# Side-chain replacements in a minibinder against a *Streptomyces* UPF0145 protein

The target was the UPF0145 protein SAMN05444716_10488 from *Streptomyces*.

Target sequence: MDIEDFGGGPSAEAEVLVVTTDDVPGRRVARVVGEVFGLTVRSRNLGSQIGSGIKSMFGGELRGLSKTLAETRAQAVERLIEQARARGANAVLAMRYEVSTADFGTEVCAYGTAVVLVDADS

Starting binder sequence: MDGQEVFELYRAIRRVIDSSMDPEEKKRELRRLIRIAEANVDDAASPDDLKASIIIAREYLASL

The two are predicted to dock like this:
Amino acid sequence: MDIEDFGGGPSAEAEVLVVTTDDVPGRRVARVVGEVFGLTVRSRNLGSQIGSGIKSMFGGELRGLSKTLAETRAQAVERLIEQARARGANAVLAMRYEVSTADFGTEVCAYGTAVVLVDADS
Amino acid sequence: MDGQEVFELYRAIRRVIDSSMDPEEKKRELRRLIRIAEANVDDAASPDDLKASIIIAREYLASL
């Protein structure tokens, strides 16, 4: 996770810390906000024809599959962060991806527990 | 529809997809869940996630 942190450094104001662990050293959970998630779908197979609401899936290039998957994960995490921020959380703990692959494409769900962390010696 | 309800609807869709239901029962349940999801898109707290759930459900339905 430390190499895949999409938000970058420790911005104090609007940044949401996302970790895969149940805790953050030096911080404690002051409040559990609830479960948050972000969901993204990318097409892998041009033969799967679904209506105009699937425009993000119509550009499924075979050469870009791995980069397309990385973009799909990044979008899922961004949506998860927006939910956490909108609910007043400053962190998401125990973040996980669930990746499902089918003939039509790839589904990525990022989910975790949105919380408010405070310094542990407060 | 709040964000937790959107997530629960997504999970319900996944539960049907991952189940051992026969294909005709899966079609019925997915159509039901899609109708619920589509009825709530304008009021959802996380509409992009709800739309993604609809896409997932419709694509699986078409594969049955």

None of these binders was made or assayed, so all structures and binding effects are computed predictions.

## Helix 1 and the target's strands

The first round combined R11→Q in binder helix 1 with S53→G in helix 3, and the predicted effect on affinity was detrimental. R11 had formed a salt bridge with target E35, whereas S53 had only grazed target L39. Glutamine lacks the charge for that bridge, and glycine tends to destabilize a helix, so either could have been responsible. The variant could not be placed reliably on the target, and the starting design remained the running best.

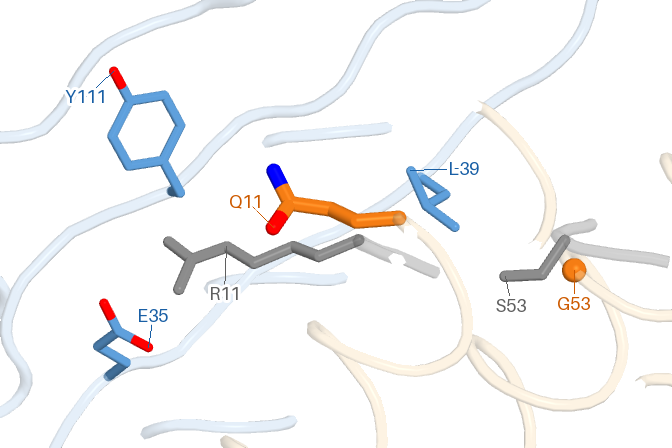
R11→Q and S53→G near target E35, L39 and Y111, with old side chains in gray, new ones in orange and target residues in blue. These views use one predicted model apiece and draw its polar contacts as dashes; a bond that most other predictions lack is treated as absent in the text.

Round 2 gave reason to expect that R14→F would make binding weaker. The arginine, also on helix 1, had formed a salt bridge with target E107. Phenylalanine offers a carboxylate neither charge nor a hydrogen bond, which may explain why no dependable binding mode emerged.

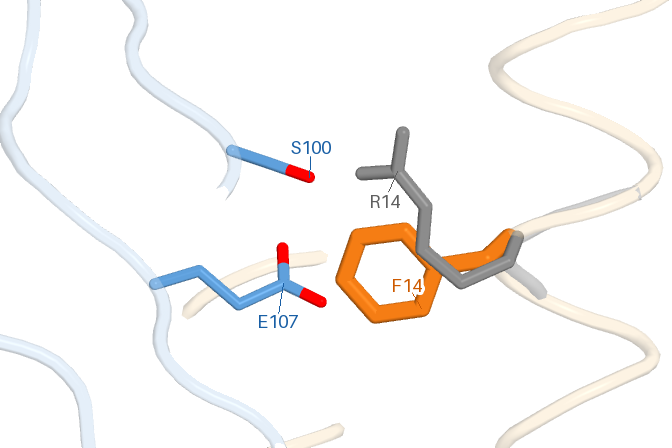
R14→F beside target S100 and E107, with the variant superimposed on the earlier design's pose.

G3→E and Y10→L, paired on helix 1 in round 3, were expected to weaken binding. G3 had scarcely reached target F37, but Y10 had rested on target L39, E107 and C109 and hydrogen-bonded to E107. Leucine lacks both the ring and the hydroxyl, a plausible reason for the uncertain pose, although the added glutamate may have contributed.

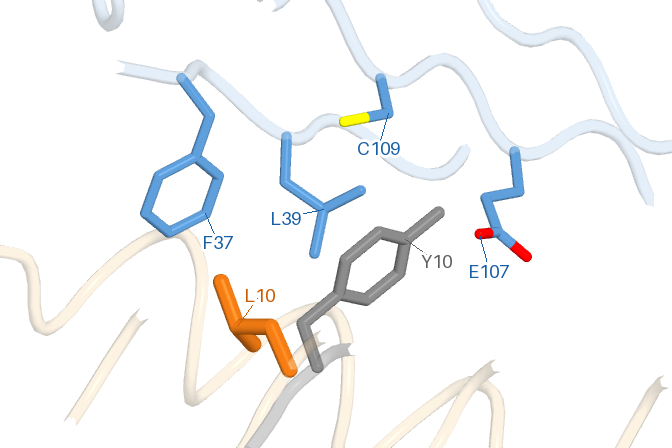
Y10→L among target F37, L39, E107 and C109, overlaid on the earlier design's pose.

With E8→R and R11→F in round 4, predicted binding came out weaker than for the running best. Binder E8 had lain close to the like charge of target E35, so an arginine there might have relieved repulsion. The phenylalanine, however, removed the existing salt bridge to that same glutamate. The complex was too uncertain to show whether R8 could take over the role.

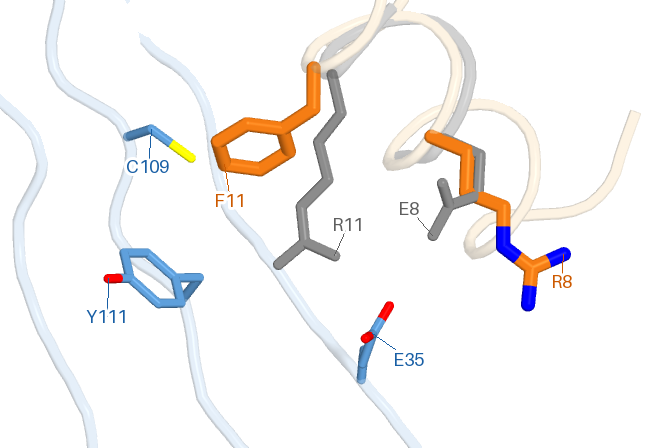
E8→R and R11→F with target E35, C109 and Y111.

## Contacts along helices 1 and 3

For V6→I with I55→E in round 5, the prediction was, in short, likely worse binding. V6 on helix 1 had leaned against target F37, and I55 on helix 3 against target V41. The first replacement preserved hydrophobic character, while the second brought a charge to a nonpolar contact. Chemistry made the glutamate the stronger suspect, but the unresolved pose could not confirm this.

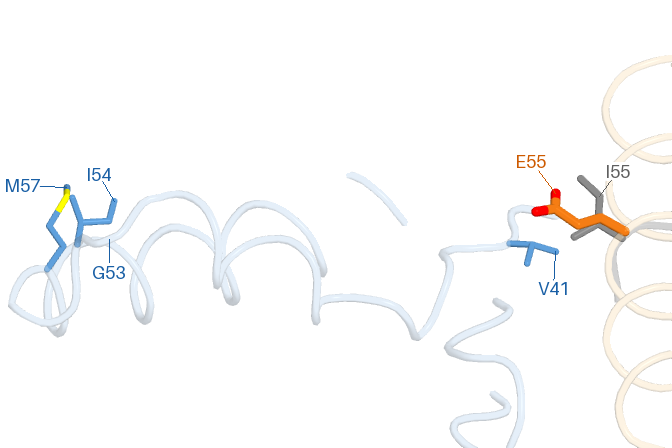
I55→E near target V41, I54 and M57.

Round 6 joined R14→Q to I56→V, and the computed effect on affinity was detrimental. Glutamine could not reproduce the ionic pairing of R14 with target E107, while valine shortened a helix 3 side chain that had touched target L39, V41 and E107. Both changes thus fell around the same glutamate, and no trustworthy complex was obtained.

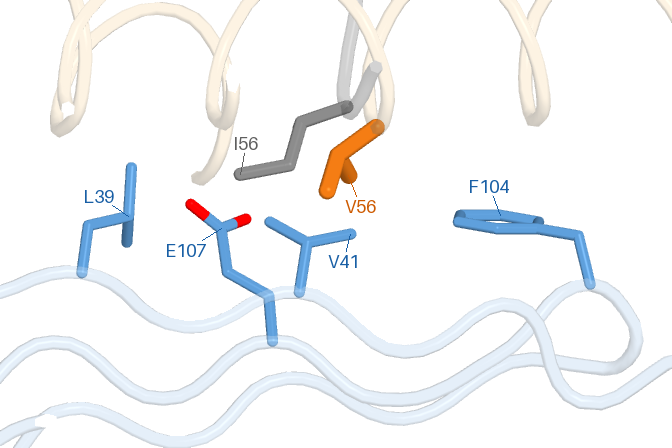
I56→V with target L39, V41, F104 and E107.

In round 7, there was reason to expect weaker binding from Y10→W with S53→D. Tryptophan is bulkier than tyrosine and lacks the hydroxyl suited to bonding with target E107. Aspartate introduced a charge where serine had brushed the hydrophobic target L39. Either mismatch could have left the binder without a well-defined position.

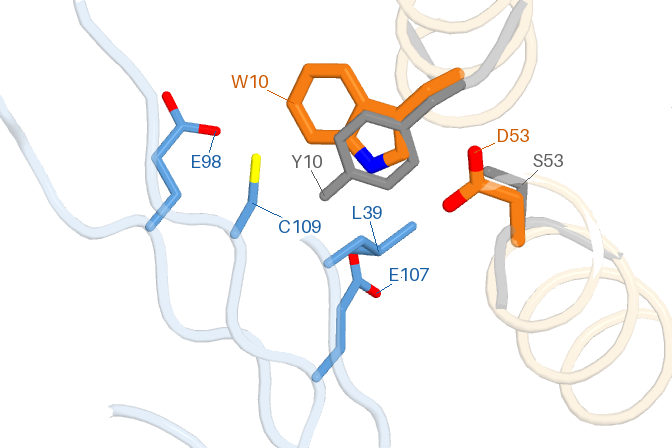
Y10→W and S53→D near target L39, E98, E107 and C109, superimposed on the earlier design's pose.

Q4→W, alone in round 8, was expected to weaken binding. This glutamine near the start of helix 1 had made only marginal contact with target R87, so the contacts did not explain the result. That even a peripheral replacement left the pose in doubt suggested that the starting interface was easily unsettled.

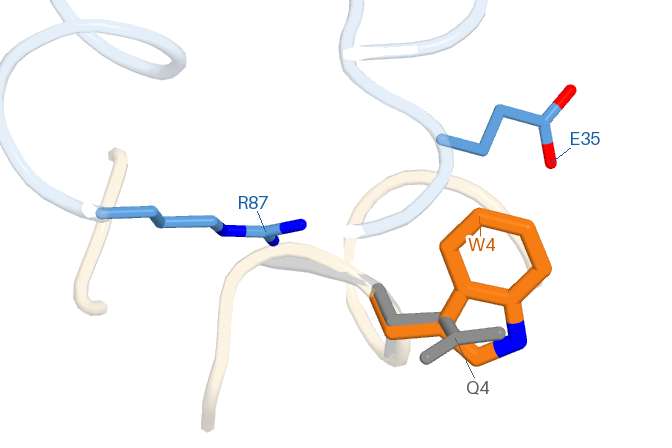
Q4→W near target E35 and R87, overlaid on the earlier design's pose.

With R14→L and D48→E in round 9, modelled binding came out weaker than for the running best. Leucine removed the salt bridge to target E107, whereas glutamate merely lengthened an acidic helix 3 residue that had skimmed target R79. The lost bridge seemed the likelier cause, though the variant had no reliable placement to inspect.

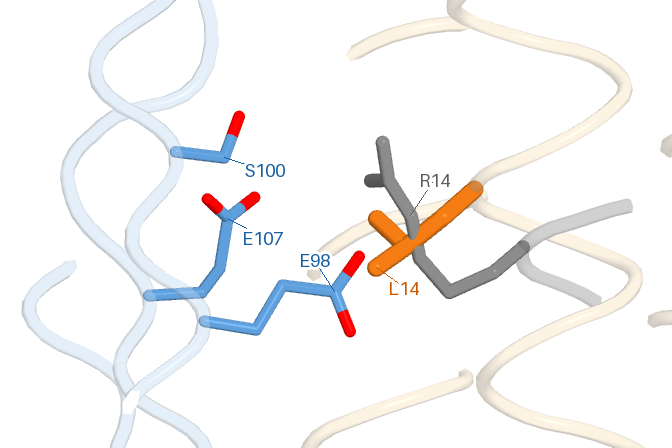
R14→L beside target E98, S100 and E107.

The forecast for I55→S in round 10 was likely worse binding. Serine is small and polar, and could supply little of the hydrophobic surface that isoleucine had presented to target V41. The pose again became uncertain, this time with position 55 as the only change.

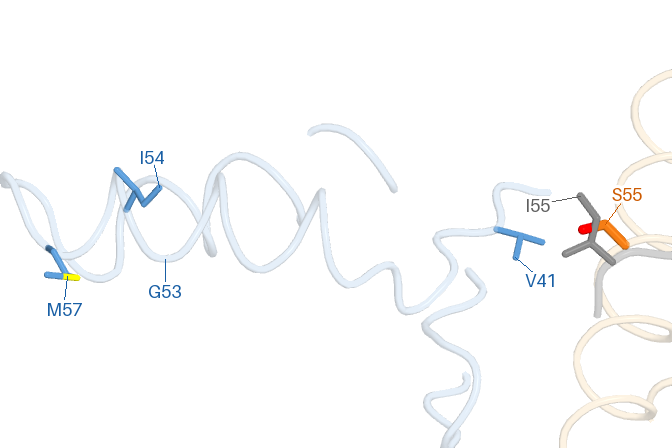
I55→S near target V41, I54 and M57.

Round 11 tested R14→G, whose predicted effect on affinity was detrimental. Glycine removed the side chain that had paired with target E107 and may also have loosened helix 1, and no credible pose resulted. Aromatic, polar, aliphatic and minimal residues had now all fared poorly here, phenylalanine and glycine as single replacements. Their shared lack of positive charge pointed to the salt bridge as the important feature.

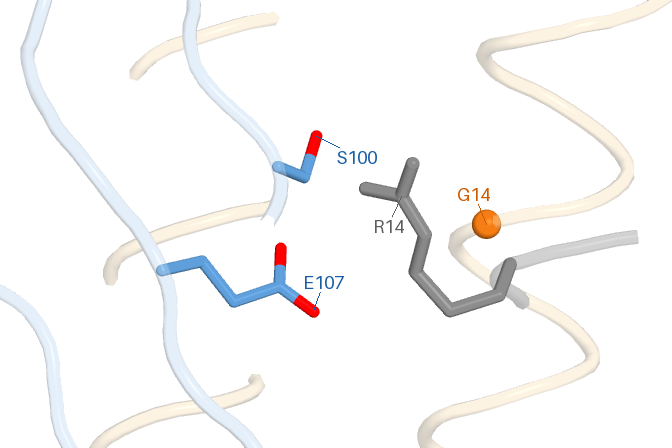
R14→G with target S100 and E107.

Round 12 gave reason to expect that V6→I with D22→S would make binding stronger. Isoleucine kept the contact that valine had made with target F37 and offered the ring a slightly larger nonpolar surface. Position 22 lay in a binder loop and had no persistent target contact before or after, while binder D49 ceased to pack against target L39. These contacts did not clearly explain the gain, and neither replacement could be credited alone. Both were carried forward in the new running best.

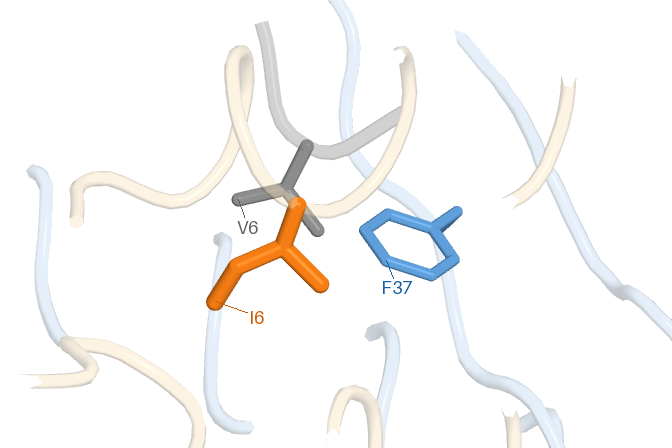
V6→I against target F37.

## Helix 3 and the surrounding target surface

I55→E, applied to this running best in round 13, was expected to weaken binding greatly. Binder I55 had been nestled against target V41, I54 and L65, all aliphatic residues. A carboxylate in that setting would give up water without gaining a charged partner, a probable reason why the variant lost any dependable pose. The result also suggested that the glutamate could have accounted for round 5.

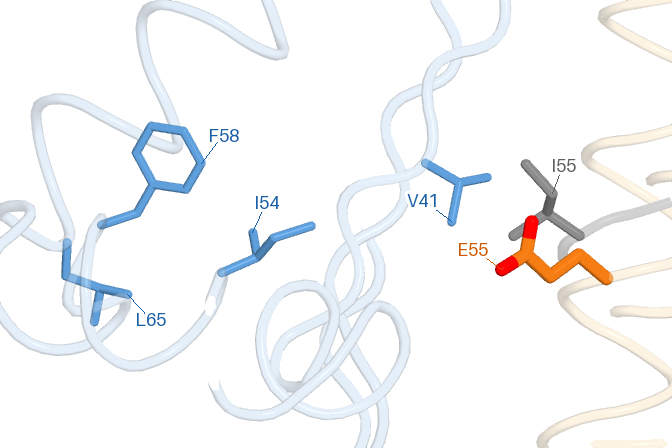
I55→E among target V41, I54, F58 and L65.

With Y10→W and I54→P in round 14, predicted binding came out far weaker than for the running best. Tryptophan again displaced the tyrosine that packed against target L39, E107 and C109 and bonded to E107. Binder I54 had only glanced off target M57, but a proline within helix 3 removes a backbone hydrogen bond and could distort the helix. The complex was poorly defined, and the two effects could not be separated.

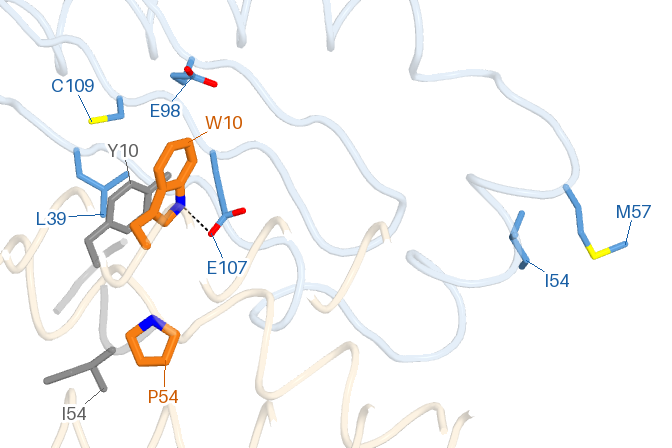
Y10→W and I54→P with target L39, I54, M57, E107 and C109.

For I56→V with E59→L in round 15, the prediction was likely better binding. Where glutamate had touched only target F104, leucine reached target L46, Q49 and I50 as well, suiting a largely hydrophobic patch. The shorter valine retained target V41 and E107 but gave up L39, and binder Y10 gained contact with target F37. The wider packing of leucine was an attractive explanation, although it was never tested alone. Both replacements entered the running best.

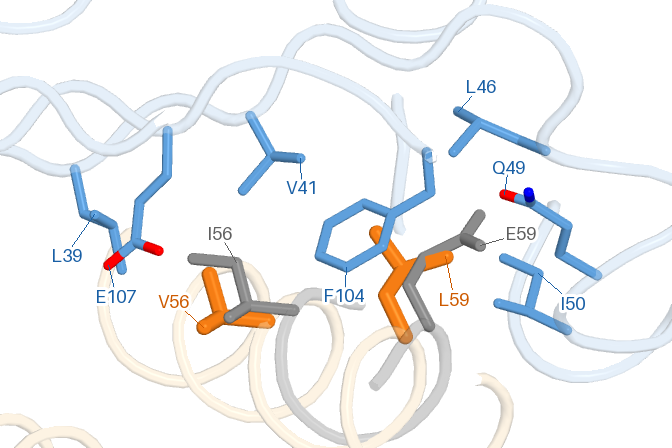
I56→V and E59→L with target L39, V41, L46, Q49, I50, F104 and E107.

Round 16 returned to I55→E in this background, and the computed effect on affinity was strongly detrimental. Isoleucine had packed against target V41 and F58, of which glutamate kept only V41. Binder L59 also lost target L46 and Q49, and binder Y60 lost target F104. A charge at this nonpolar site therefore appeared to disturb the packing farther along helix 3, and isoleucine was retained.

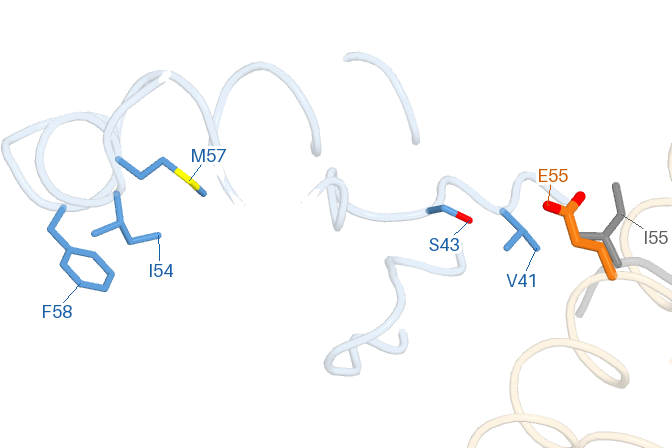
I55→E near target V41, I54, M57 and F58.

In round 17, there was reason to expect that D49→N would make binding stronger. This helix 3 aspartate had packed against target F37 and hydrogen-bonded to target Q83 and the backbone of target L39. Asparagine kept the packing and the L39 bond and added a bond to the F37 backbone. Its amide can donate as well as accept hydrogen bonds, which probably suited the exposed backbone of the strand. The gain came despite the loss of the Q83 bond and of the contacts between binder S46 and Q83, and the replacement was kept.

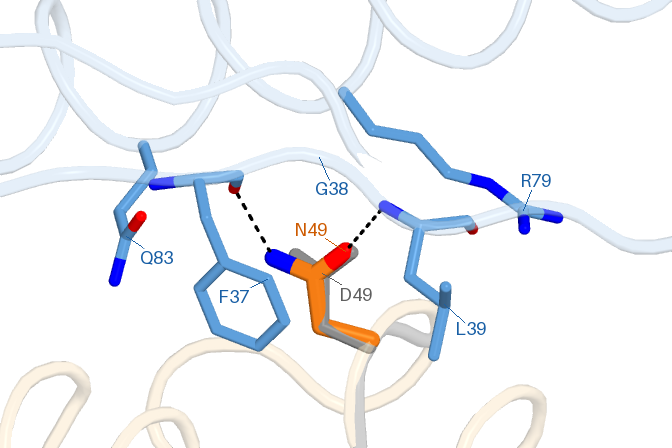
D49→N with target F37, G38, L39, R79 and Q83.

## What the target wants from a binder

The best design overall carried V6→I, D22→S, D49→N, I56→V and E59→L. Its interface was modelled with confidence, and its predicted binding was far better than that of the starting design.

Final binder sequence: MDGQEIFELYRAIRRVIDSSMSPEEKKRELRRLIRIAEANVDDAASPDNLKASIIVARLYLASL

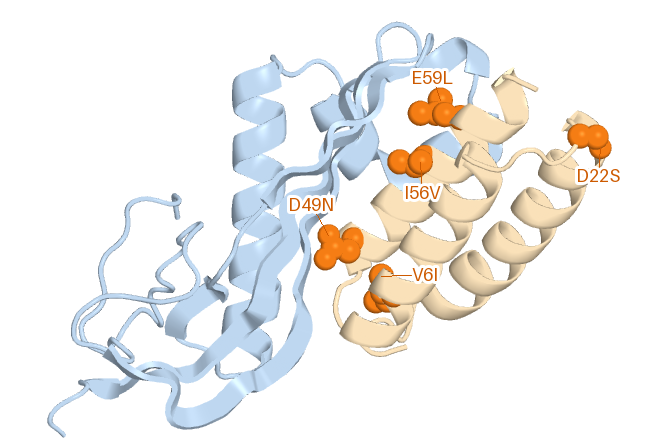
The final complex, with the target in pale blue, the binder in pale orange and the side chains that differ from the start as orange spheres.

On helix 1, the predictions favored hydrophobic and aromatic residues flanked by positive charge. Binder I6, F7 and Y10 covered target F37, the two aromatics also reached target C109, and Y10 hydrogen-bonded to target E107. Arginines at binder positions 11 and 14 paired with target E35 and E107. The evidence was firmest for R14, since R11 and Y10 were replaced only alongside other residues and F7 was never varied.

On helix 3, they favored a neutral amide at position 49 to engage the backbone of target F37 and L39, followed by nonpolar side chains. Binder I55 lay against target V41, F58 and E61, V56 against target V41 and E107, and L59 against target L46, Q49, I50 and F104.

The predictions argued most clearly against an acidic or small polar residue at binder position 55 and against removing the charge at position 14. Tryptophan at position 4 was also disfavored, as were, less separably, replacements of Y10 or R11 and a glycine or proline within helix 3.